# Reshaping a minibinder for a DUF3806 domain

A protein surface that mixes oily side chains with charged ones poses an awkward chemical problem. A binder has to cover the nonpolar patches closely, yet any polar group it buries needs a partner to make up for lost water. The surface here belonged to a DUF3806 domain-containing protein from Pseudoalteromonas, where the site spanned helices, strands and loops. Every structure and every conclusion about binding below came from computational prediction, not measurement.

The target sequence: MTQIQQLNQLMSDSVQDAITYIENVSEQKVELNVEGLKQLDLTLDELAKEHQQSALDNKTLFTVSTMFGAFIGELFKGQRGGEWFLDDSDPAAPFIVLNYAGKSYPFASVCFEKIVNNADISVCKYFELALENKSK

The starting 94-residue minibinder: MSSEEDLRYLLFKFVFMSEEKAEEFVRDVREHLGNPYVIVREFPVGMVMVTVYIPAAEEFRRLLKEKGYVPIHGVDRPDKTPAEVRSLVAASRQ

A script chose the replacements, applying each round's set to the best design so far. Replaced residues always belong to the binder.

## Round 1: V15→N, V70→T, L88→F

On the binder's first strand, V15 touched target E113. Loop residue V70 lay against target V116 and N117, hydrogen-bonding to the latter through its backbone, and helical L88 rested on target D90.

This variant's predicted binding was far weaker than that of the starting design. It could not be placed reliably on the target, so its contacts offered no explanation.

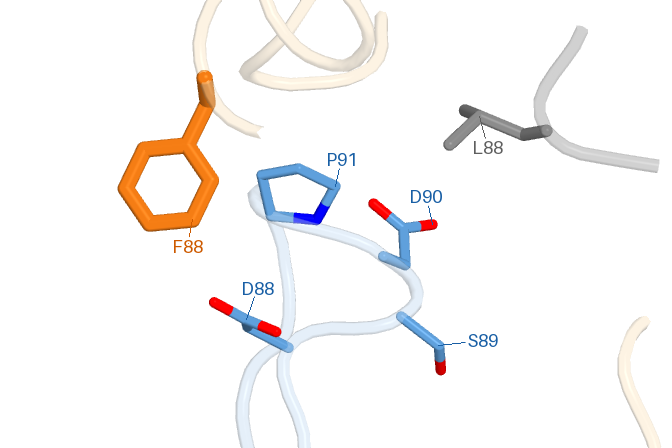
L88→F near target D88, S89, D90 and P91, overlaid on the earlier pose, with the old side chain gray, the new one orange and the target blue. The close-ups each come from a single predicted structure, whose polar contacts are dashed; only those that persist from model to model count as bonds in the text.

## Round 2: V15→R, M49→I, V70→I

V15 and V70 were replaced again, along with M49, a third-strand residue touching the ring of target F95.

The set was predicted to weaken binding sharply. Again no dependable pose emerged. Arginine is much longer than valine and isoleucine is stiffer than methionine, so a poor fit was plausible, though unproven.

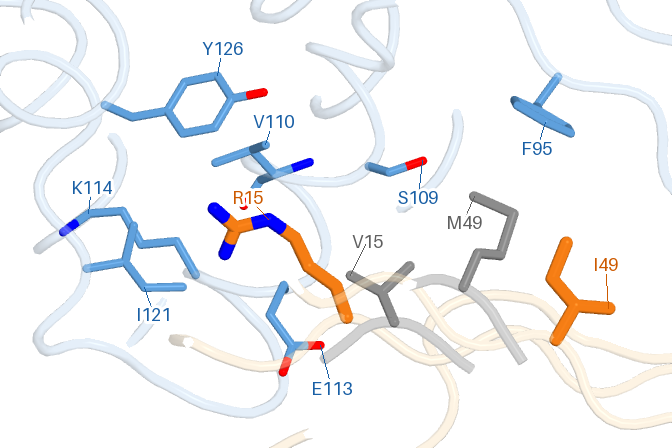
V15→R and M49→I overlaid on the earlier pose, near target F95, S109, V110 and E113.

## Round 3: M17→F, Y53→I, I72→L

Loop residue M17 nestled against target I121 and Y126. On the strands, Y53 hydrogen-bonded to target D90 and I72 touched target F112.

Carrying these replacements, the binder was expected to bind far worse. F17 additionally reached target V110 and E113, and L72 kept its partner, but I53 had no lasting contact. Isoleucine has no hydroxyl to offer an aspartate, which may have outweighed the extra packing.

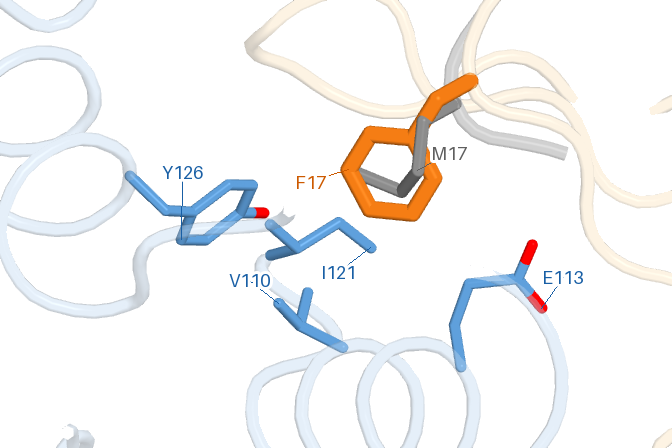
M17→F among target V110, E113, I121 and Y126.

## Round 4: K13→R, P36→V

First-strand K13 hydrogen-bonded to the backbone of target A93. P36 sat in a loop with no regular target contact.

The variant was predicted to bind more strongly, and it became the best design so far. R13 kept the hydrogen bond and also leaned on target F95, while V36 stayed off the interface. Arginine's flat guanidinium group suits aromatic neighbors, a possible source of the gain, though an indirect effect of V36 could not be excluded.

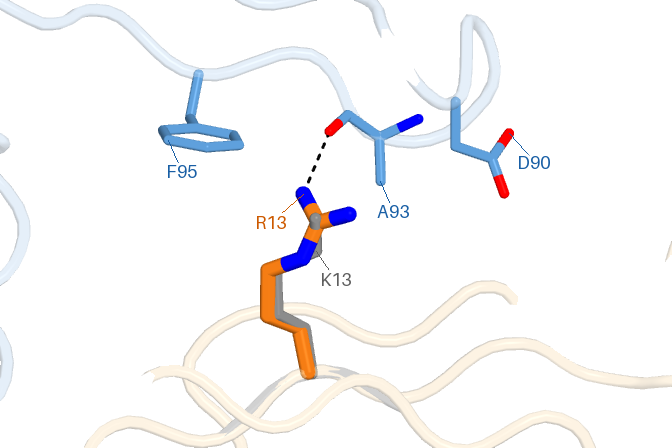
K13→R beside target D90, A93 and F95.

## Round 5: V45→F, M49→L, G68→H

From a loop, V45 met target Y126, L129 and A130. M49 touched target F95, and G68, in another loop, grazed target N117.

Computed binding was far weaker than that of the best design so far. F45 added target Y105 and N133 to its neighbors, L49 stayed on F95, and H68 made no lasting contact. Binder M17 traded target Y126 for E113, so the bulky ring may have disturbed nearby packing despite touching more.

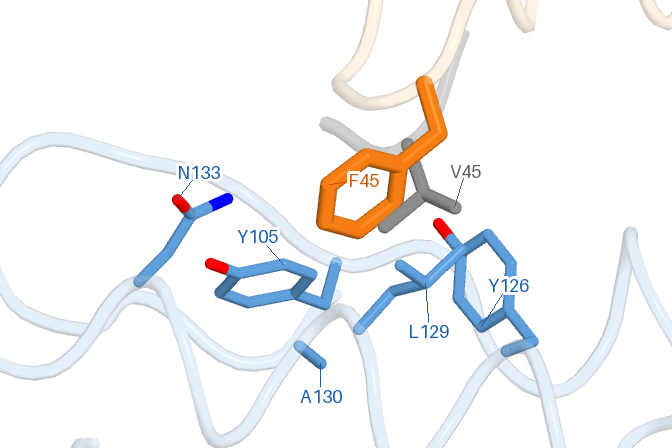
V45→F against target Y105, Y126, L129, A130 and N133.

## Round 6: Y53→T, I72→V

Y53 supplied a hydrogen bond to target D90, and I72 covered target F112.

Shortening both was predicted to weaken binding greatly, and no trustworthy pose remained. Threonine has a hydroxyl but lacks tyrosine's reach, so both side chains may have fallen short of their partners.

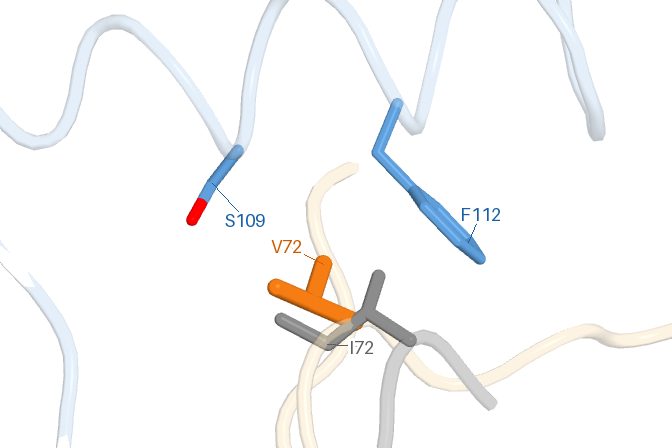
I72→V overlaid on the earlier pose, near target S109 and F112.

## Round 7: V15→S, P44→M, V75→I

V15 touched target E113, second-strand P44 lay against target K103 and Y105, and fourth-strand V75 met target A92.

With these replacements, the binder was expected to bind worse. S15 hydrogen-bonded to E113 and I75 stayed on A92, but M44 moved to target F95, V97, S104 and P106. Binder F43 lost F95, binder R41 lost its salt bridge to target D87, and binder E42 came close to that same negative charge. This rearrangement probably cost more than the new bond returned.

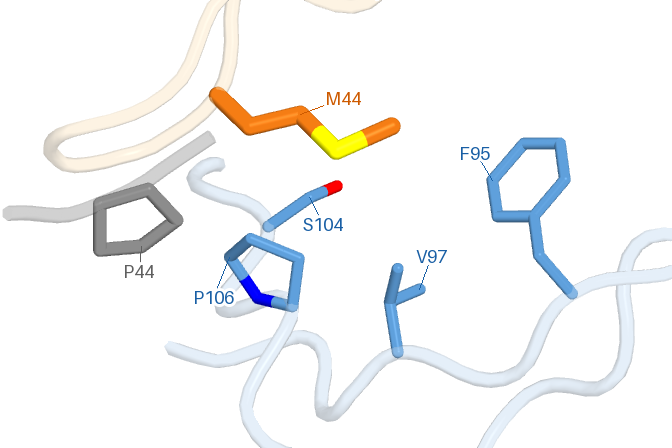
P44→M near target F95, V97, S104 and P106, with the old binder overlaid on the new pose.

## Round 8: V45→L, M49→R, G74→N

V45 sat on target Y126, L129 and A130, and M49 on target F95. G74, in the fourth strand, had no steady partner.

This variant was predicted to bind more strongly, and all three replacements were carried forward. L45 kept the same neighbors, N74 brushed target N58, and R49 formed a salt bridge with target D87 while still touching F95. Elsewhere, binder V15 gained target S109 and F112, the backbone of binder M17 bonded to target E113, and binder R13 left F95. Arginine seemed well suited to a spot with both a ring and an acid, although its contribution was not isolated.

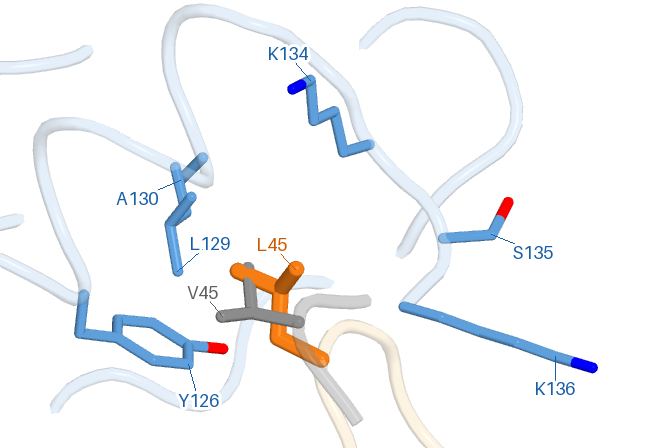
V45→L near target Y126, L129, A130, K134, S135 and K136.

## Round 9: R13→K, F43→Y, M47→L

R13 bonded to the backbone of target A93. On neighboring strands, F43 contacted target F95, S104 and P106, and M47 contacted target P106, S109 and V110.

Predicted binding fell far below that of the best design so far, with no reliable pose to inspect. Lysine had held a pose at position 13 before, which cast some suspicion on the added hydroxyl at 43 or the branching at 47.

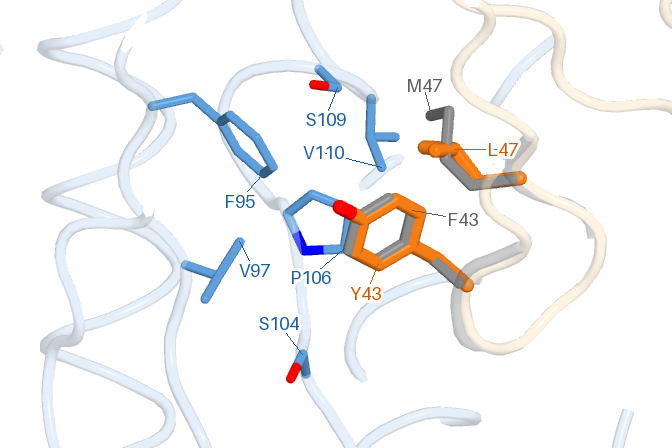
F43→Y and M47→L near target F95, V97, S104, P106, S109 and V110.

## Round 10: V15→R, F16→Y, R49→Y

V15 rested on target S109 and F112, and adjacent F16 skimmed target E113. R49 paired with target D87 and touched F95.

The set was predicted to weaken binding sharply. R15 and Y49 both hydrogen-bonded to S109, Y49 also lay against F95 and target P106, and Y16 still only skimmed E113. The new bonds apparently could not make up for losing the salt bridge and position 15's contact with F112.

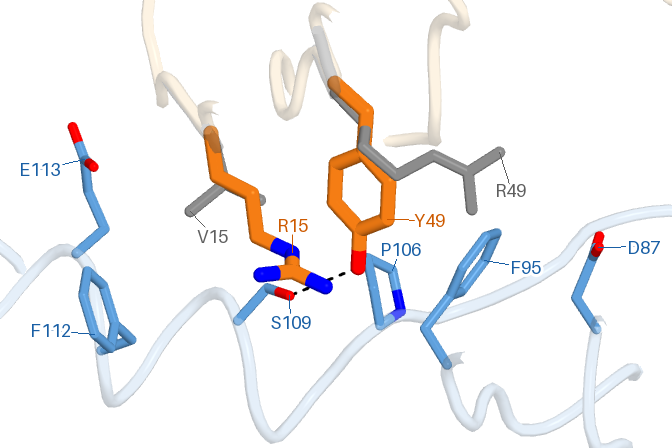
V15→R and R49→Y near target D87, F95, S109 and F112.

## Round 11: G34→R, H73→P

G34 lay in a loop without steady target contact, while fourth-strand H73 touched target A93.

So altered, the binder was expected to bind far worse. R34 found no partner, and P73 met target N58 and F112 instead of A93. Binder M17 lost its backbone bond to target E113. Proline may have distorted the strand, or the loop may have needed glycine's flexibility.

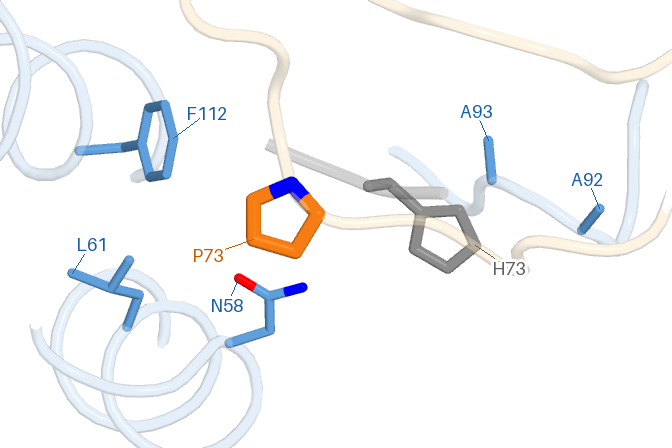
H73→P near target N58, A92, A93 and F112.

## Round 12: L11→Q, R13→F, R49→A

First-strand L11 lay against target D90 and A93. R13 bonded to the A93 backbone, and R49 engaged target D87 and F95.

This variant was predicted to bind much less strongly. Q11 hydrogen-bonded to D90, but neither F13 nor A49 held a contact. One new bond was probably poor compensation for the work of both arginines.

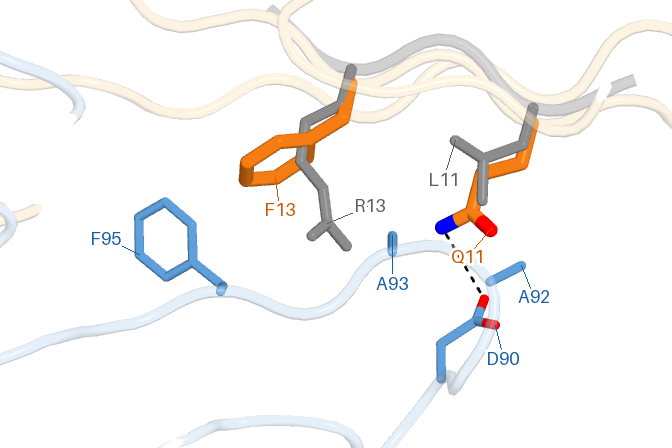
L11→Q and R13→F near target D90, A92, A93 and F95.

## Round 13: L11→M, I72→L, H73→F

L11 touched target D90 and A93, I72 touched target S109 and F112, and H73 rested on A93.

Modelled binding was far weaker than that of the best design so far. M11 and F73 both met A93, while L72 kept F112 and exchanged S109 for target F95. These modest shifts did not explain so large a drop.

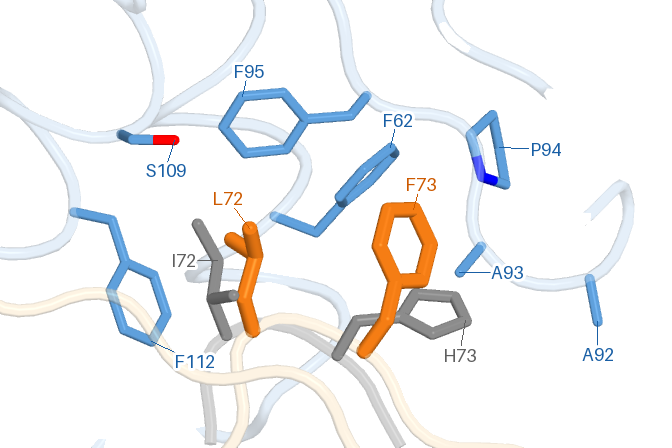
I72→L and H73→F near target A93, F95, S109 and F112.

## Round 14: P44→A, K80→F

P44 lay along target K103, S104 and Y105, and loop residue K80 formed a salt bridge with target D90.

The pair was predicted to weaken binding greatly. A44 gained a backbone-to-backbone hydrogen bond with S104, F80 settled on target A92, and binder R13 took up a salt bridge with D90. However, binder L11, V15 and M17 each lost a contact, suggesting that removing proline's rigidity or lysine's charge had unsettled the wider fit.

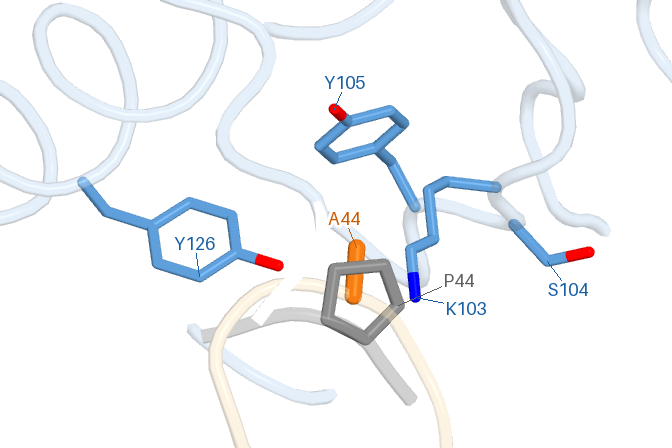
P44→A beside target K103, S104, Y105 and Y126.

## Round 15: M17→D, E19→K, V70→T

M17 touched target E113, I121 and Y126, and its backbone bonded to E113. E19, in the first helix, had no steady partner, and V70 rested on target V116.

Carrying these replacements, the binder was expected to bind better, and it became the best design so far. D17 kept the backbone bond and added a hydrogen bond to target N118. It gave up Y126, which binder P44 and M47 now engaged. T70 stayed on V116 and K19 remained off the interface. The new contacts may have outweighed D17's closeness to negatively charged E113, but no single replacement could be credited.

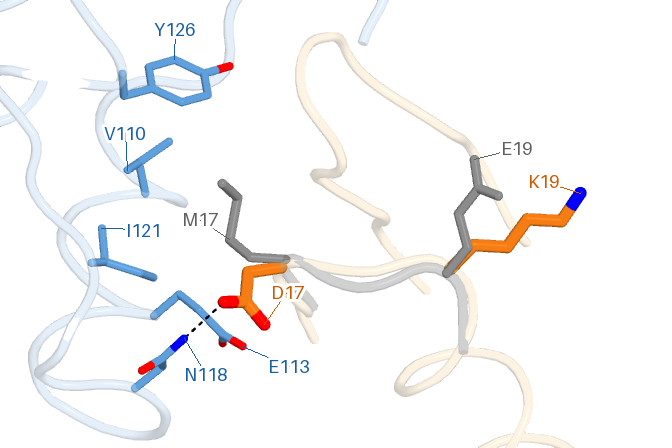
D17 replacing methionine, with the E19→K replacement, near target E113, N118, I121 and Y126.

## Round 16: I72→G, N74→S, L88→D

I72 covered target F112, N74 brushed target N58, and L88 rested on target D90.

The variant was predicted to bind much less strongly. G72 hardly reached F112, S74 and D88 had no lasting contacts, and binder Y53 lost its bond to D90. Uncovering an aromatic ring and putting an acid near another acid were both plausible costs.

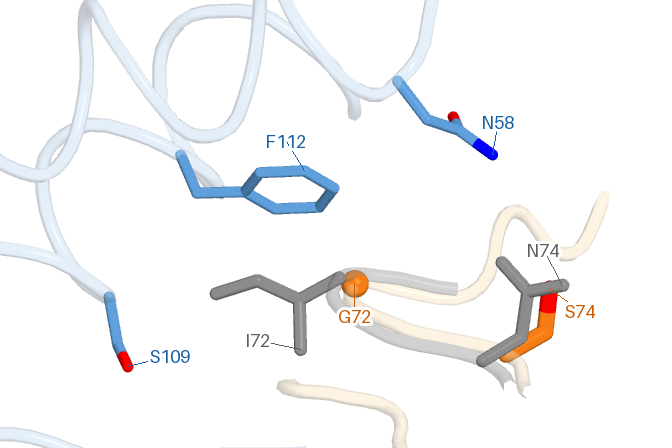
I72→G and N74→S near target N58, S109 and F112.

## What this target wants from a binder

The best design overall came from round 15 and combined K13→R, M17→D, E19→K, P36→V, V45→L, M49→R, V70→T and G74→N. Its interface was confidently modelled, and its predicted binding was far stronger than at the start.

Its sequence: MSSEEDLRYLLFRFVFDSKEKAEEFVRDVREHLGNVYVIVREFPLGMVRVTVYIPAAEEFRRLLKEKGYTPIHNVDRPDKTPAEVRSLVAASRQ

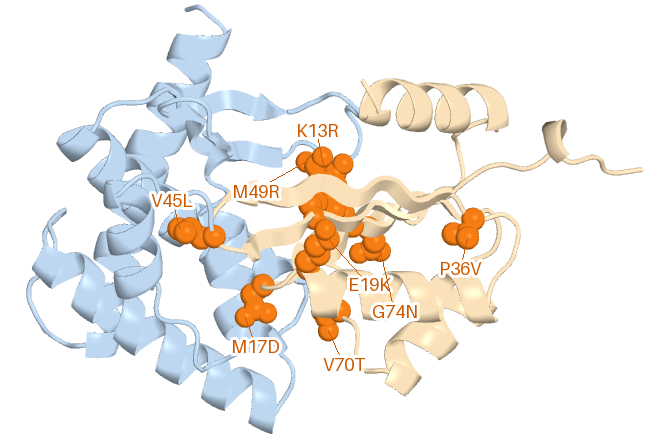
The final complex, with the target pale blue, the binder pale orange and the side chains that differ from the start as orange spheres.

The predictions favored a nonpolar center of closely fitted shapes. Binder F43 and M47 covered the patch around target F95, P106 and V110, while binder V15 and I72 shared target F112. Binder P44 lay along the target strand from K103 to Y105, and a medium-sized aliphatic residue, L45, suited target Y126, L129 and A130.

Around that center, they favored long side chains that complement the target's acids: binder R41 and R49 for target D87, and binder K80 and Y53 for target D90. Binder R13 and H73 offered hydrogen bonds to the target backbone at A93 and A92, with binder L11 and L88 packing on the same loop. Small polar residues were accommodated at binder positions 17 and 70.

The predictions disfavored sets that removed the partners of those acids, put aromatic bulk at binder position 17 or 45, or replaced binder V15, P44, I72 or H73, even where new contacts appeared. Because replacements always came in groups, these were tendencies rather than verdicts on single residues: V70→T featured in both a large predicted loss and a predicted gain.